The target is the small ribosomal subunit protein uS19 from Clostridium kluyveri.

Target sequence: MSRSVKKGPYVQESLLKKINELNKKGEKKVIKTWSRSSTIFPQMIGHTIAVHDGRKHVPVYISEDMVGHKLGEFALTRTYRGHVNKTEKTTRVSR

Starting minibinder sequence: MSVFEAVRKLIEKLARGELSDEETRSLINTMKRIYEQIDNPDDLREFRRYLREVRRLLEERRRRQ

Predicted starting complex, target first:
């Protein structure tokens, strides 16, 4: 009957509609979303999408090599790879 | 919504000549990456039809130019 939206690749329709509208206007403003399961589509390239991680919206810039991946893959709820542990830095380095 | 419907809408835009060359290339790349992620055999078969349709539309478009 209807296809399962919980399984396999998914994209939120309202998210795509917002992206398409911004592209028509030639605008690149930040879009907030809770849809971590949405697949990244070509019209999203060049946009910054603030993806909710359970606590706050994390801004994610979309590049071409990200198409086909899910937004949630780039909105991590814990330490991102580039996160600097300031406590460790301070402890290691005496003035 | 399923990515099938989103892809189909882009294919329809391609058929109407509403996608630029860059948009068309990105669509193809996106479809290939989505295809690699599909586990369900029925979904794979359906998505292969979409890939074939895109190839057919590009061939027809080239002939008409």
């Amino acid at each position: 009957m209807s296809r399962s939206v919980k399984k396999g690749p998914y994209v939120q329709e309202s998210l795509l509609k917002k992206i398409n509208e911004l592209n028509k206007k030639g605008e690149k403003k930040v879009i907030k979303t809770w849809s971590r399961s949405s697949t990244i589509f070509p019209q999203m390239i060049g946009h910054t999408i603030a993806v909710h991680d359970g606590r706050k919206h994390v801004p994610v810039y979309i590049s071409e090599d990200m198409v086909g991946h899910k937004l949630g893959e780039f909105a991590l709820t814990r330490t991102y790879r580039g996160h600097v542990n300031k406590t460790e830095k301070t402890t290691r380095v005496s003035r | 919504m399923s990515v099938f419907e989103a892809v189909r809408k882009l294919i329809e835009k391609l058929a109407r000549g509403e996608l630029s060359d860059e948009e068309t290339r990105s669509l193809i790349n996106t479809m290939k990456r989505i295809y690699e992620q599909i586990d369900n055999p029925d979904d794979l078969r359906e998505f292969r039809r979409y890939l074939r349709e895109v190839r057919r539309l590009l061939e027809e478009r080239r002939r008409r130019q």

All structures and effects described here are computed predictions rather than measurements, and real binding may differ.

What happens when Ser26Leu puts a larger, nonpolar side chain on the binder's second helix? The change is predicted to be advantageous, and this design becomes the incumbent, the best so far and the base for the next trial. Serine touches only the target's Pro42, while leucine also reaches Ile45 and Glu64, probably burying more hydrophobic surface.

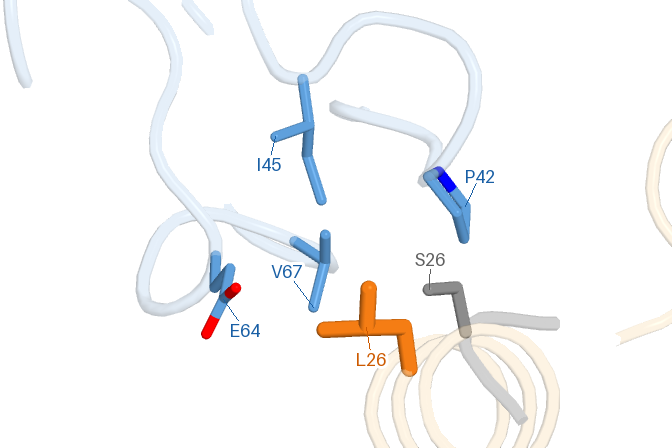
Ser26Leu, with the old side chain in gray, the new one in orange, and target residues Pro42, Ile45, Glu64 and Val67 in blue. Here and below, any dashes link polar atoms that lie close in one sampled model; the text goes by what most predictions agree on, which may be fewer bonds.

How do two arginines on that helix, Asn29Arg and Tyr35Arg, fare? Together they are predicted to be advantageous, and both are kept. Asn29 only grazes the target's Val67, whereas arginine rests against it and forms a salt bridge with Asp65. Binder position 35 makes no lasting contact before or after, so Arg29 is the likelier contributor, though the trial does not separate them.

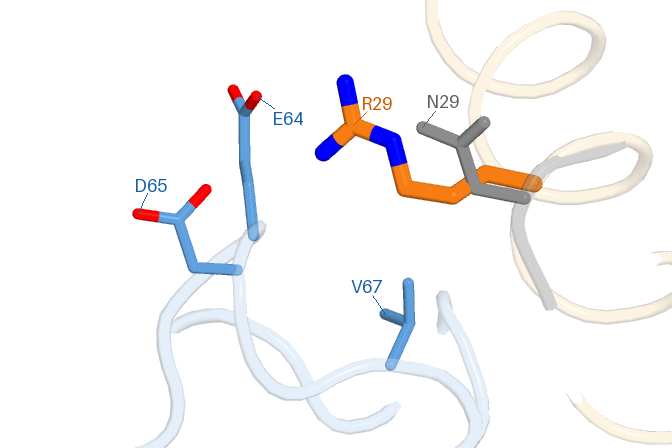
Asn29Arg beside the target's Glu64, Asp65 and Val67.

What about Thr30Leu in the second helix, with Asp39Glu in the following loop? The pair is predicted to be tolerated, with no real gain, so the incumbent stays. Leucine trades threonine's contact with target Pro42 for Phe41 while retaining Val67, and the loop residue brushes target Lys6 instead of Lys7. The binder's Arg29 and Ile34 lose their packing against target Val67 and Thr39, respectively, so gains and losses may cancel.

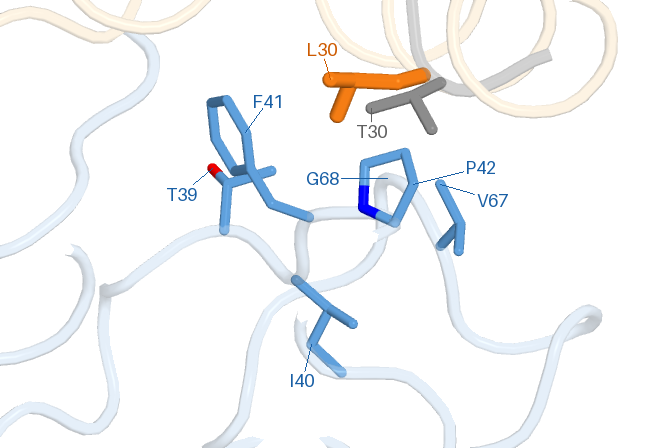
Thr30Leu among target residues Thr39, Ile40, Phe41, Pro42, Val67 and Gly68.

What does Gln37Met do at the end of the second helix? It is predicted to be damaging and is dropped. Glutamine hydrogen-bonds to the backbone of the target's Gly68, while methionine lies against Lys70 instead. Methionine has a similar length but no amide, and its packing apparently does not repay the lost bond.

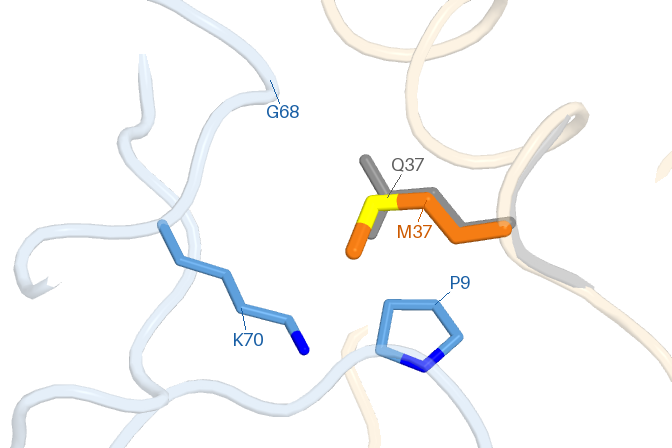
Gln37Met with the target's Pro9, Gly68 and Lys70.

How does the binder respond to Arg33Gln, one helical turn earlier? The prediction is that it is tolerated, leaving the incumbent in place. Arginine hydrogen-bonds to the target backbone at Asp65 and Val67. The shorter glutamine loses those bonds but sits against Val67, Gly68 and His69. New interactions elsewhere may compensate, including salt bridges from binder Arg29 to target Glu64 and from binder Asp39 to target Lys6.

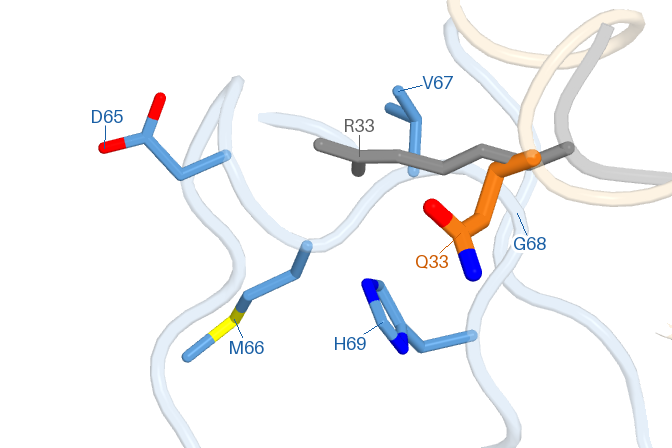
Arg33Gln alongside the target stretch from Asp65 to His69.

Does Met1Pro, at the binder's very tip, make a difference? It is predicted to be advantageous and joins the incumbent. Methionine touches the target's Val11 and Glu13 and shares a backbone hydrogen bond with Val11. Proline merely skims Tyr10, Val11 and Glu13, so the contacts do not explain the gain.

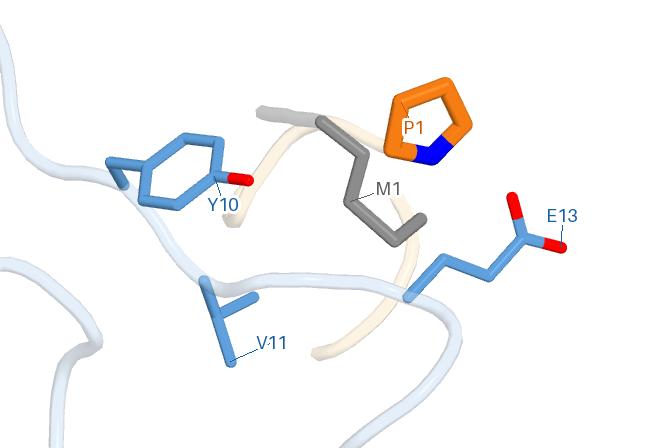
Met1Pro near target residues Tyr10, Val11 and Glu13.

What if Leu26Arg brings a positive charge to the second helix? This is predicted to be damaging, and leucine stays. Arginine keeps the contacts with target Pro42, Ile45 and Glu64, and both it and the binder's Arg25 gain salt bridges to that glutamate. The cost of shedding water from a charged group beside nonpolar side chains may outweigh those bridges.

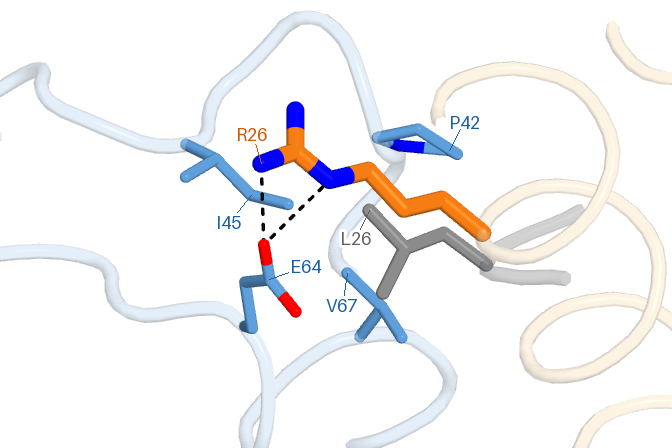
Leu26Arg with the target's Pro42, Ile45, Glu64 and Val67.

What comes of Val3Ile, which adds a single carbon in the first helix? The result is predicted to be advantageous, and the change is carried forward. Isoleucine retains valine's contacts with target Pro9, Tyr10, Val11 and Phe41 and extends to Thr39. It seems to fill this largely nonpolar site more fully while keeping the same branching near the backbone.

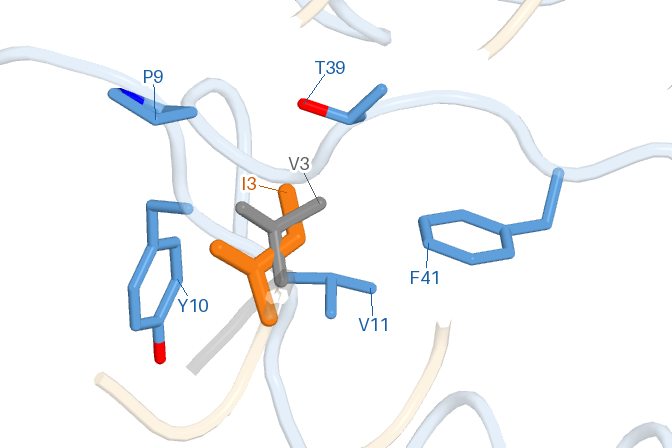
Val3Ile among the target's Pro9, Tyr10, Val11, Thr39 and Phe41.

How do Ile3Phe and Arg29Lys perform together? They are predicted to be severely damaging, and neither is kept. Phenylalanine touches the same target residues as isoleucine, but the binder's Ile34 loses target Phe41 and its Gln37 loses target Pro9, suggesting that the ring crowds the site. Lysine preserves the salt bridge to target Asp65 but lacks arginine's hydrogen bond to the Glu64 backbone. Either change could be responsible.

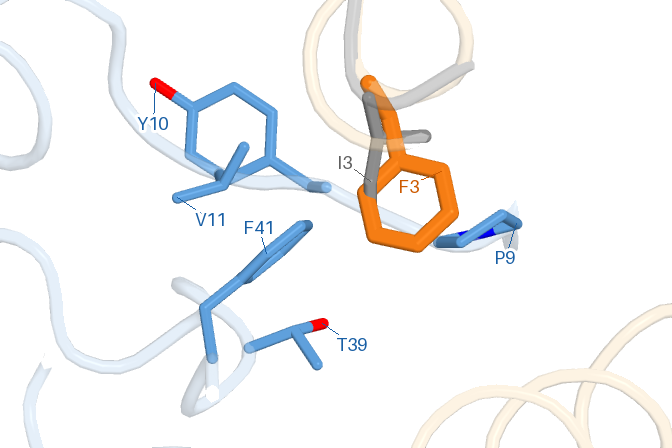
Ile3Phe with target residues Pro9, Tyr10, Val11, Thr39 and Phe41.

What follows from shrinking two binder side chains with Leu26Ala and Asn40Ser? This pair is also predicted to be severely damaging and is discarded. The binder can no longer be placed reliably on the target, so its new contacts are unknown. Since the loop residue Asn40 has no stable contact in the incumbent, losing leucine's packing against target Pro42, Ile45 and Glu64 is the more plausible cause, though it is not tested alone.

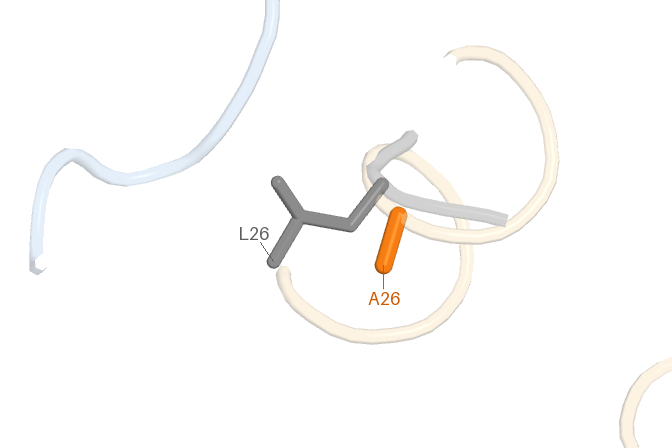
Leu26Ala, with the old binder overlaid on the new pose and no target residue near enough to draw.

Does reversing a charge with Glu22Arg matter? It is predicted to be tolerated but brings no clear benefit, so the incumbent stands. In the binder's second helix, Glu22 sits near the similarly charged target Glu64, and arginine turns that pairing into a salt bridge. Surrounding water may weaken both the repulsion and the attraction.

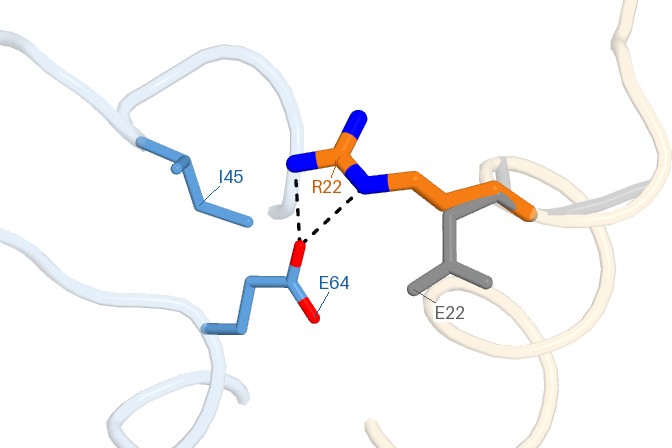
Glu22Arg beside the target's Ile45 and Glu64.

What happens when Val7Ile and Thr30Leu add bulk to the first and second helices? The combination is predicted to be damaging and is set aside. Binder position 7 touches target Phe41 either way, while position 30 moves from target Pro42 to Phe41 and Val67. The binder's Ile34 loses target Thr39 and Phe41, and its Arg29 loses target Val67, as though the added bulk displaces neighbors.

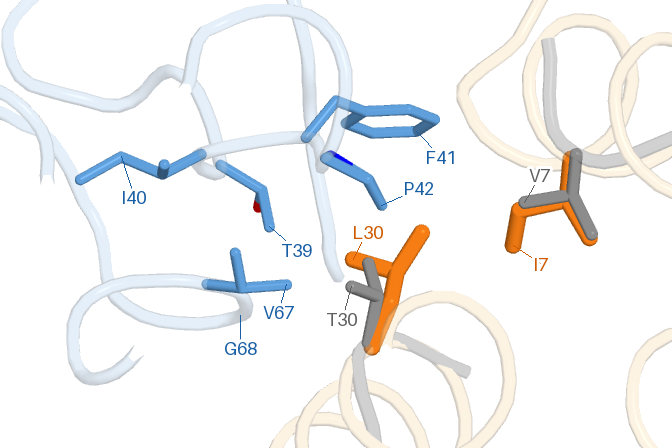
Thr30Leu and Val7Ile with target residues Thr39 through Pro42, Val67 and Gly68.

What does Asp39Glu do on its own? It is predicted to be tolerated, and the incumbent is unchanged. Aspartate has no consistent partner here, whereas the longer glutamate forms a salt bridge with target Lys6. Meanwhile, the binder's Gln37 shifts its hydrogen bond from the target's Gly68 backbone to Lys70, which might offset any benefit.

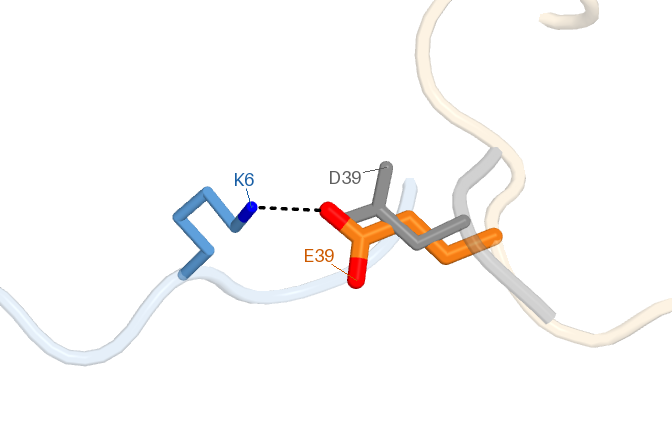
Asp39Glu and the target's Lys6.

And Thr30Leu on its own? It is predicted to be severely damaging, so threonine remains. Leucine keeps target Pro42 and adds Phe41 and Val67, but the binder's Arg29 loses its hold on target Glu64, Asp65 and Val67. Every trial with Leu30 separates Arg29 from that valine, suggesting competition for space. The cost evidently depends on the surrounding sequence, since the earlier pairing with Asp39Glu is tolerated.

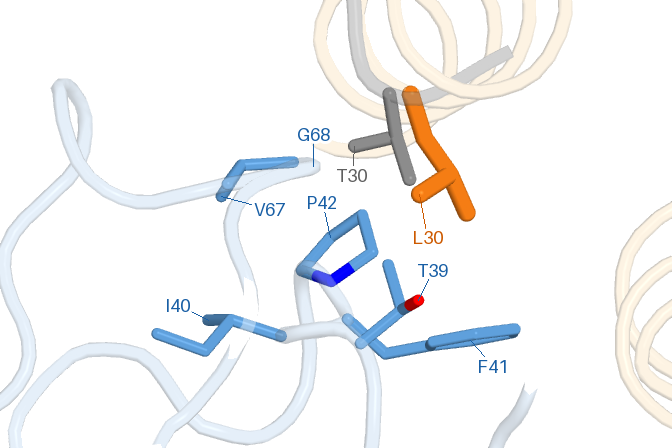
Thr30Leu beside the target's Thr39 through Pro42, Val67 and Gly68.

The best design overall carries Met1Pro, Val3Ile, Ser26Leu, Asn29Arg and Tyr35Arg. Together these are predicted to be highly advantageous over the start, and the interface is modelled with confidence.

Final sequence: PSIFEAVRKLIEKLARGELSDEETRLLIRTMKRIREQIDNPDDLREFRRYLREVRRLLEERRRRQ

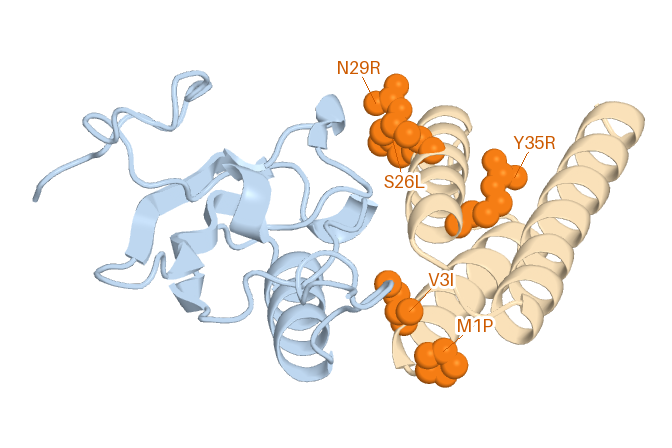
The final complex, with the target in pale blue, the binder in pale orange and side chains that differ from the start as orange spheres.

The predictions favor a binder that covers the target's Pro9, Phe41 and Pro42 with well-fitted, mostly aliphatic side chains. That means isoleucine at binder position 3 and leucine at 26, supported by Ala6, Val7, Leu10, Ile34 and Ile38, with a compact threonine at 30. Proline is preferred at position 1, for unclear reasons.

Along the target stretch from Glu64 to His69, the predictions favor long polar side chains that can reach the backbone: arginine at binder position 29, which also pairs with target Asp65, glutamine at 37, and arginine at 33, where glutamine is also tolerated. They argue against arginine at 26, leucine at 30 and methionine at 37. Phenylalanine at 3, lysine at 29 and alanine at 26 are suspect, though each is seen only in a pair. Extra salt bridges from positions 22 and 39 bring no predicted gain.